Mutations in a minibinder against a bacterial histidine phosphatase family protein

The target is a bacterial histidine phosphatase family protein: MSSPGSAPPVVMFIRHGEKPADDGPPHGVNVHGEHDPHGLSVRGWTRAGALAALFAHAPSGAHPGVVRPSRVMATEASDEAKSRREVDTARPTADRLGTPLEDGHSHGEEKEVAAEVLSKPESTLIVWHHGTIATLVREFALVNARDVPERWPEERFDLIWVLTREPGSDLAYRFSVVPQGLLVDDRGDVAM

The starting design is a 64-residue minibinder: MAKSSFKDDLLEGAKHDSRPRRVIRGALKRLGVDTDDDEAILEALKDPEFDKYAEEILAEILNN

Modelled complex:
């Protein structure tokens, strides 16, 4: 149902789920159930699972502009950034949707990721490093670029940044922010 | 429509025979939550006692 040769109708961005404390609790756990300070906390895993449900049941009036993605991408761990938290956060959604997790790009490759996303018509979820999500979003042509914050708020794990293709445009997007509203103490506001 | 309940989707996030899935399920049981009731599960995730129980269960598994 996408337009022929068109860029995706919706692109969505999230940060990885909550990380452990340095000296726990909360403790870090990897996908195999082992203690891992580079993994997610149990709260982070809970968020990853809740996100899979959120995206699998999208669209919903509770999350305006959020859609069921056809592609799921996450930043790959590298020699410099060994954390796999983005992959761990994204995997449950990719598995639930029955689509491969695309993790062939690392932090610092924002231009390449945006080009890859724009090359296909599938609505896409991207789990990315919070320090450069804003850089990645700005690689898209935006009608409201002034609304994109300079940085993802470091204490927010509960937001979805959404790019929606502007009506009547082949390539331009409108930026918006949607609260997840999934876990205890999640905020209902989008203050950044 | 989805072929699985909201509960199944949530628990799928701790995929594998892994401790995250066991911890989440264990915390729900400690809260007395009917794991076939999606609305009750969603409310439980917003309960501060869920996080507390989940960390206690994880600590027991890790021998903390």
């Amino acid at each position: 149902m996408s337009s022929p040769g068109s860029a995706p109708p919706v692109v969505m961005f999230i940060r990885h789920g909550e990380k452990p404390a340095d000296d726990g609790p909360p403790h870090g756990v990897n996908v195999h159930g082992e203690h891992d300070p580079h993994g997610l906390s149990v709260r982070g895993w809970t968020r990853a699972g809740a996100l899979a449900a959120l995206f699998a049941h999208a669209p919903s009036g509770a999350h305006p502009g959020v859609v069921r993605p056809s592609r799921v991408m996450a930043t790959e761990a590298s020699d410099e950034a060994k954390s796999r938290r983005e992959v761990d956060t994204a995997r449950p959604t990719a598995d639930r949707l029955g689509t491969p997790l695309e993790d062939g790009h690392s932090h610092g490759e924002e231009k390449e990721v945006a080009a890859e996303v724009l090359s296909k018509p599938e609505s896409t979820l991207i789990v990315w490093h919070h320090g450069t999500i804003a850089t990645l979003v700005r690689e898209f042509a935006l009608v409201n670029a002034r609304d994109v914050p300079e940085r993802w708020p470091e204490e927010r794990f509960d937001l979805i940044w959404v790019l929606t293709r502007e009506p009547g445009s082949d390539l331009a997007y409108r930026f918006s922010v949607v609260p997840q509203g999934l876990l205890v103490d999640d905020r209902g506001d989008v203050a950044m | 429509m989805a072929k699985s309940s909201f509960k199944d989707d949530l628990l799928e996030g701790a995929k594998h025979d892994s401790r995250p899935r066991r911890v989440i399920r264990g915390a729900l049981k400690r809260l007395g939550v009917d794991t076939d009731d999606d609305e009750a599960i969603l409310e439980a995730l917003k309960d501060p006692e869920f996080d507390k129980y989940a960390e206690e269960i994880l600590a027991e598994i890790l021998n903390n």

All structures and outcomes described here reflect a computational model's view of the interface, and none comes from an experiment.

Trial 1 makes L45I in the binder's second helix and is predicted to leave binding about the same. The mutation moves the branch point of a hydrophobic side chain, and neither version of the binder is reliably placed on the target. The starting design remains the baseline, the best design so far.

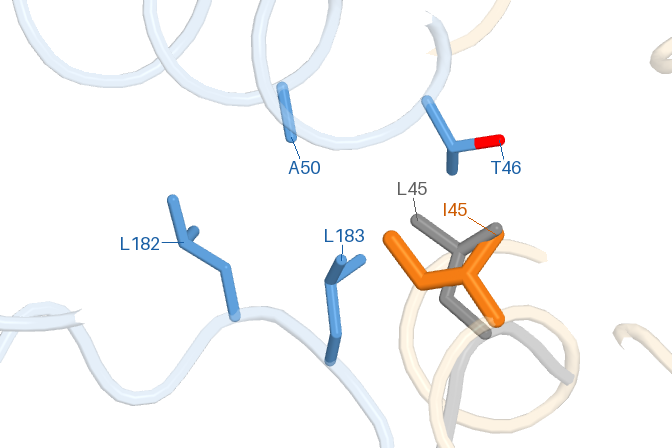
L45I beside target T46, A50, L182 and L183, with the old side chain in gray, the new one in orange and target residues in blue. Only one of the repeated predictions is pictured each time, with dashes for its possible hydrogen bonds; the text follows the consensus of the predictions, so the two can differ.

In trial 2, the loop mutation D9S has no appreciable effect on expected affinity. A small, neutral hydroxyl group replaces a carboxylate, but the binder's placement stays uncertain, and the mutation is not kept.

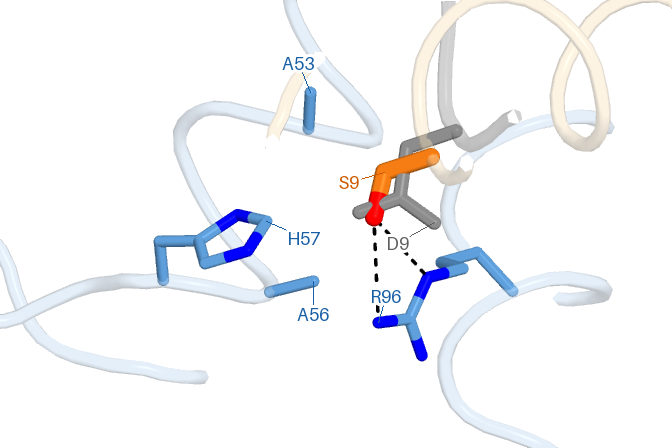
D9S with target A53, A56, H57 and R96.

Trial 3 introduces R19H in the first helix, and predicted binding is essentially unchanged. Binder H19 lies against target G33 and hydrogen bonds to its backbone, whereas the baseline offers no dependable contacts for comparison. The baseline stays as it is.

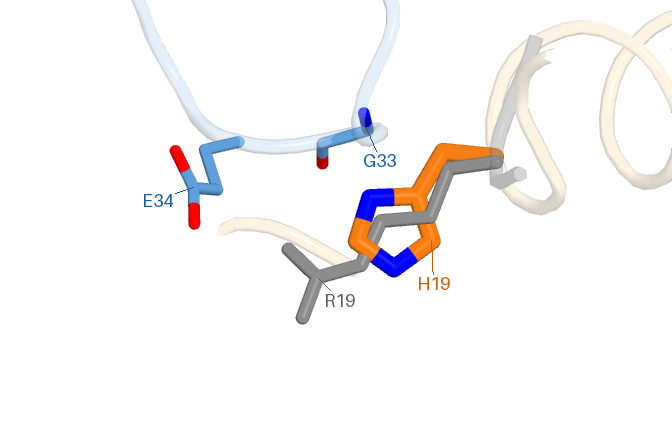
R19H with target G33 and E34.

Trial 4 combines L10I in the loop, K46E in the second helix, and F50Q and E55L in the third, and is predicted to impair binding. The set alters both charge and hydrophobicity, but with no well-defined complex before or after, the loss cannot be traced to a contact or a single mutation. All four are discarded.

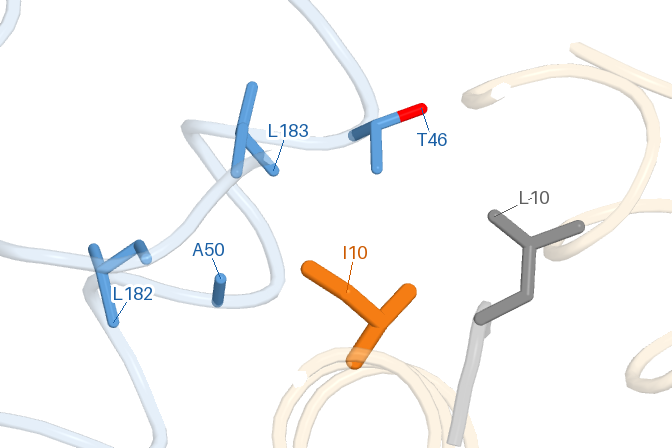
L10I with target T46, A50, L182 and L183, the old binder superimposed on the new pose.

In trial 5, E55W is expected to reduce affinity. A large aromatic ring replaces an acid on the third helix without settling the binder on the target, so contacts offer no explanation. The binder keeps E55.

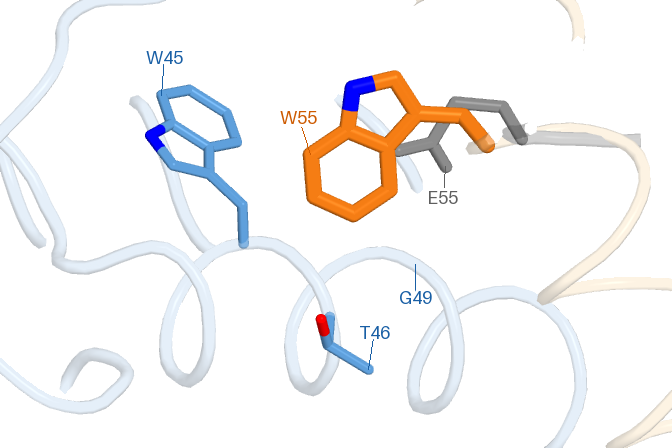
E55W with target W45, T46 and G49, the old binder superimposed on the new pose.

Trial 6 pairs D51Y with E55P and is predicted to impair binding. The third helix loses two negative charges and gains a proline, which cannot donate a helical backbone hydrogen bond. Either could matter, but the binding geometry is too uncertain to tell, and the pair is dropped.

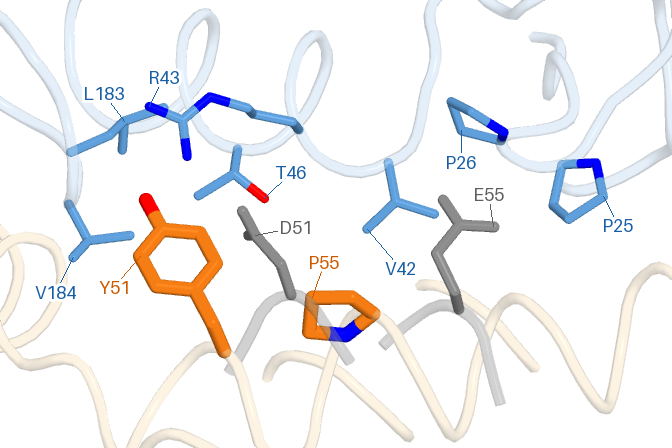
D51Y and E55P with target P25, P26, V42, R43, T46, L183 and V184.

Trial 7 makes K15R, P20L, D47N and F50Y, which together are predicted to improve binding. The binder now takes a defined position. On its first helix, R15 forms a salt bridge with target D95, and L20 rests against target W45. On the third helix, Y50 contacts and hydrogen bonds to target T46, while loop residue N47 only grazes target V184.

Leucine offers a nonpolar surface suited to a tryptophan ring and generally fits a helix better than proline. Tyrosine adds a hydroxyl group that can pair with a threonine. Both are plausible contributors, although no mutation is tested alone. All four enter the new baseline.

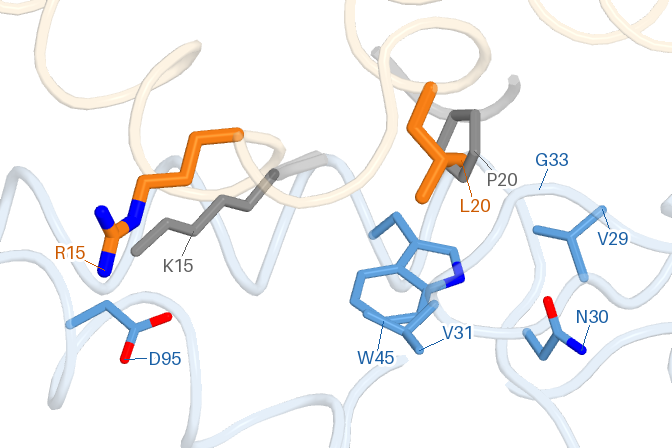
P20L and K15R with target V29, N30, V31, G33, W45 and D95.

In trial 8, D17G in the first helix is expected to enhance affinity. Binder D17 sits against target H32 and hydrogen bonds to the backbone of target G33, whereas G17 makes only marginal contact with target V31 and H32. The lost contacts do not explain a gain. One possibility is that holding a carboxylate against this target loop costs more in desolvation than the hydrogen bond returns. G17 is carried forward.

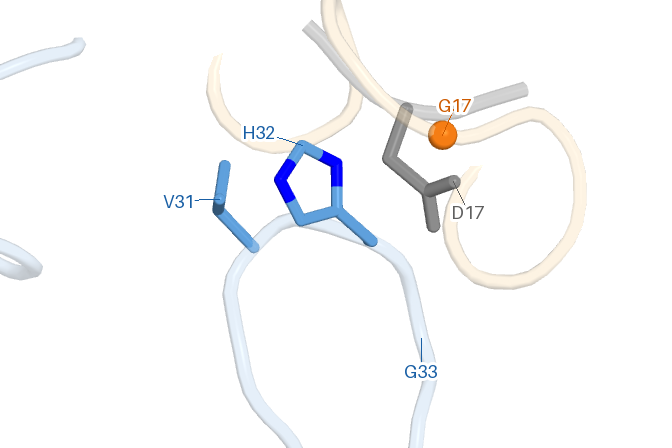
D17G with target V31, H32 and G33.

Trial 9 applies R19H to the current baseline and is predicted to impair binding. Both side chains contact target G33, and the differences appear around target D95. That residue gains a hydrogen bond from binder H16 and is no longer close to the like charge of binder E12, but it loses its packing with binder R15. These mixed shifts give no clear cause. R19 is retained, and the contrast with trial 3 shows that a mutation's predicted effect depends on its background.

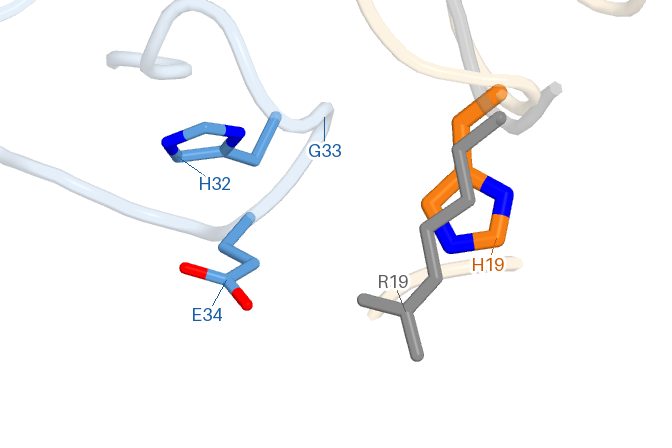
R19H with target H32, G33 and E34.

In trial 10, V23K in the first helix is expected to reduce affinity sharply. Binder V23 makes a hydrophobic contact with target V42, and with lysine in its place the binder can no longer be positioned reliably. A long, charged side chain is probably hard to accommodate where two valines meet. The baseline keeps V23.

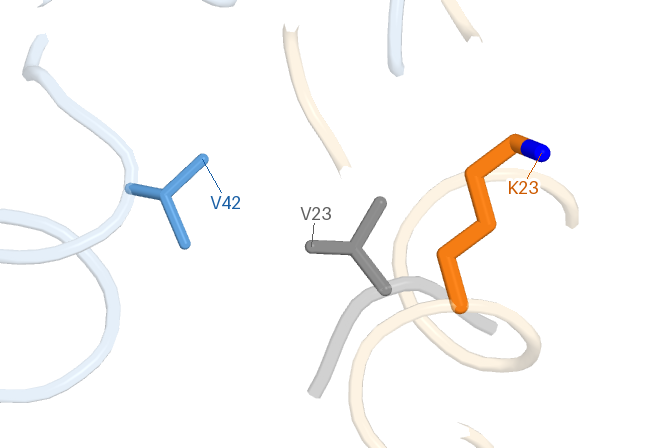
V23K with target V42.

Trial 11 combines D9S with the reversion R15K and is predicted to improve binding. Binder D9 contacts target A53 and R96, forming a salt bridge with the latter. S9 keeps the A53 contact and engages R96 through a hydrogen bond instead. At binder position 15, lysine preserves both the packing and the salt bridge with target D95. The contacts change at position 9, suggesting that a small polar residue suffices there, but the two effects are not separated. Both mutations join the baseline.

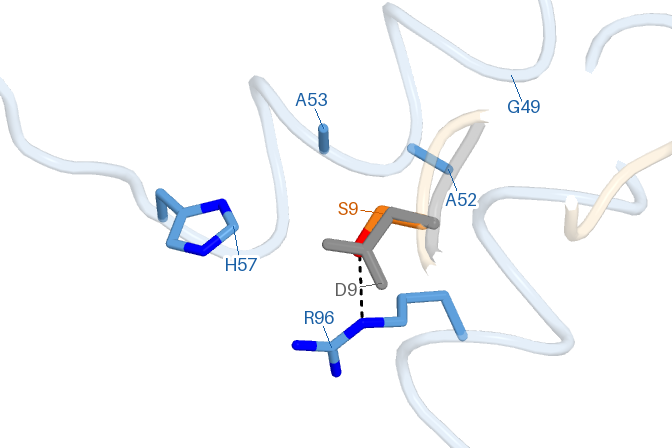
D9S with target G49, A52, A53, H57 and R96.

Trial 12 tests R19M, which is expected to reduce affinity. Methionine still lies against target G33, but binder H16 loses a backbone hydrogen bond to target H32. Since histidine also fares worse in trial 9, arginine's charge or reach may help seat the first helix along this target loop once the binder has a defined position. R19 stays.

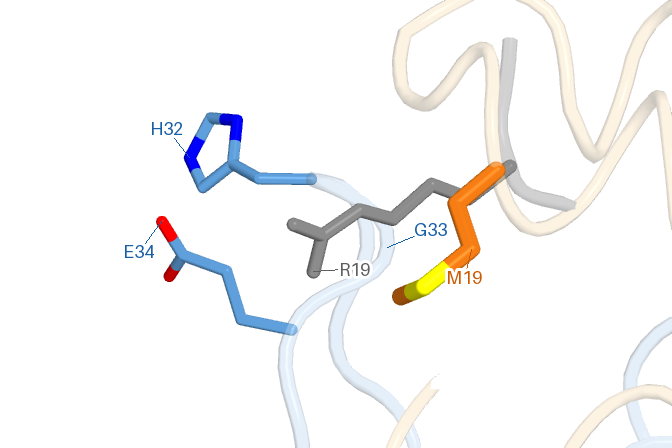
R19M with target H32, G33 and E34.

In trial 13, the loop mutation E12S is predicted to impair binding. Binder E12 lies across target P92, D95 and R96, although this brings its negative charge near that of D95. Serine removes the repulsion but retains only a faint contact with P92. The lost packing appears to outweigh the electrostatic relief, and the mutation is discarded.

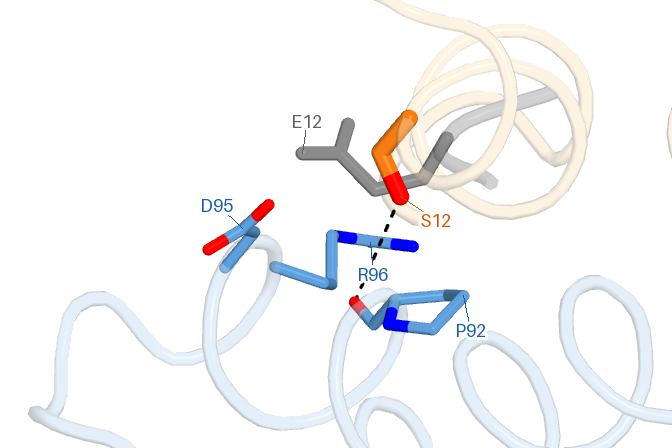
E12S with target P92, D95 and R96.

Trial 14 makes E12P at the same position and is expected to enhance affinity. Proline also removes the charge, but unlike serine it stays packed against target P92 and D95. Elsewhere, binder D38 gains contacts with target A53 and H57, including a hydrogen bond to H57. Binder F6 loses contact with target A50 and A53, and binder S9 with A53. The comparison with serine suggests that removing the charge helps when packing is preserved, and proline's ring may also stiffen the loop. P12 becomes part of the baseline.

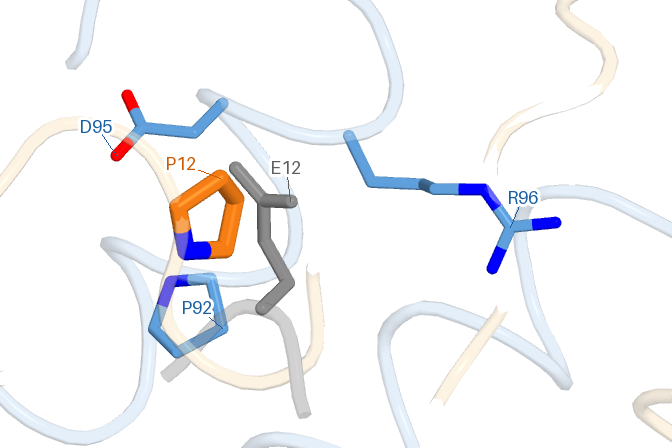
E12P with target P92, D95 and R96.

Trial 15 introduces L10Y and R19Y, a pair predicted to impair binding. In the binder's loop, L10 rests on target G49. Y10 keeps that contact, adds one with target W45, and hydrogen bonds to the target backbone at W45, T46 and G49. Binder Y19 contacts target G33 as arginine does, and binder F6 regains its contact with target A50. The added contacts do not account for the outcome. A cost from replacing R19 would agree with trials 9 and 12, but Y10 may also contribute. Neither is kept.

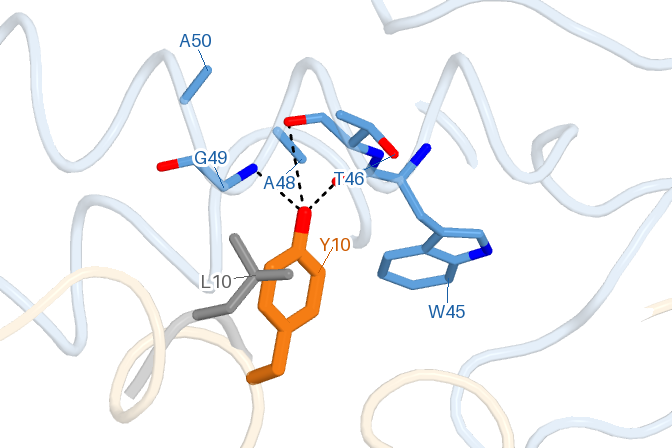
L10Y with target W45, T46, A48, G49 and A50.

In trial 16, A59D in the third helix leaves expected affinity about where it is. Binder A59 has no persistent contact with the target, and D59 only brushes target H27. The position seems peripheral enough to tolerate a charge without benefiting from it, and the baseline keeps A59.

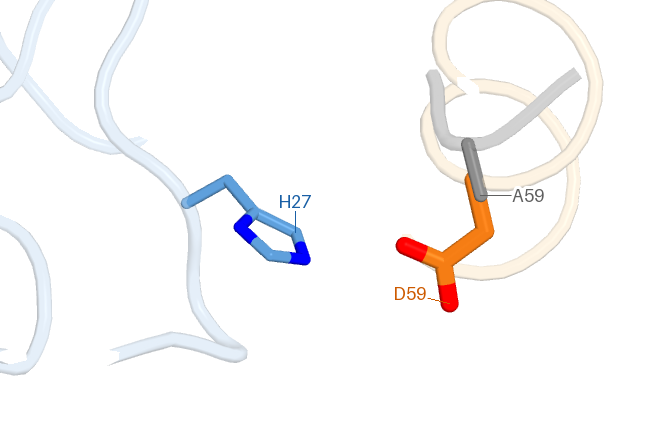
A59D with target H27.

The best design overall comes from trial 14 and differs from the start by D9S, E12P, D17G, P20L, D47N and F50Y. Its interface is modelled with confidence, and these mutations together are predicted to improve binding greatly.

Its sequence is: MAKSSFKDSLLPGAKHGSRLRRVIRGALKRLGVDTDDDEAILEALKNPEYDKYAEEILAEILNN

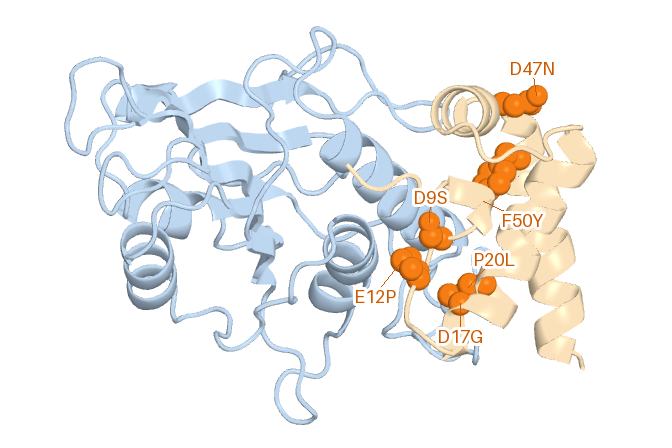
The final complex, with the target in pale blue, the binder in pale orange and the side chains that differ from the start as orange spheres.

Against this target, the predictions favor a binder that lays nonpolar side chains along the helical surface from target V42 to A53. Binder V23 and L58 meet target V42, L11 and L20 meet W45, L10 covers G49, and L42 contacts A50 and A53. Target T46 receives packing from binder L45 and a hydrogen bond from binder Y50. On the neighboring loops, binder L45, K46 and P48 contact target L183, L182 and V184, respectively, while binder E55 reaches target P26 and binder L62 reaches target H27 and H35. Acidic binder residues complement the target's arginines, with D51 pairing with R43 and D38 with R96. Many of these roles rest on the modelled structure alone.

Elsewhere on the binder, the predictions favor proline at position 12 against target P92 and D95, glycine at 17 beside target V31 and H32, and arginine at 19 against target G33. Serine at 9 and lysine at 15 are favored as a pair. The clearest thing to avoid is a charged side chain such as lysine at position 23, facing target V42. The predictions also disfavor replacing binder R19 once the interface is established, removing the charge at position 12 at the expense of packing, and choosing mutations merely because they add hydrogen bonds.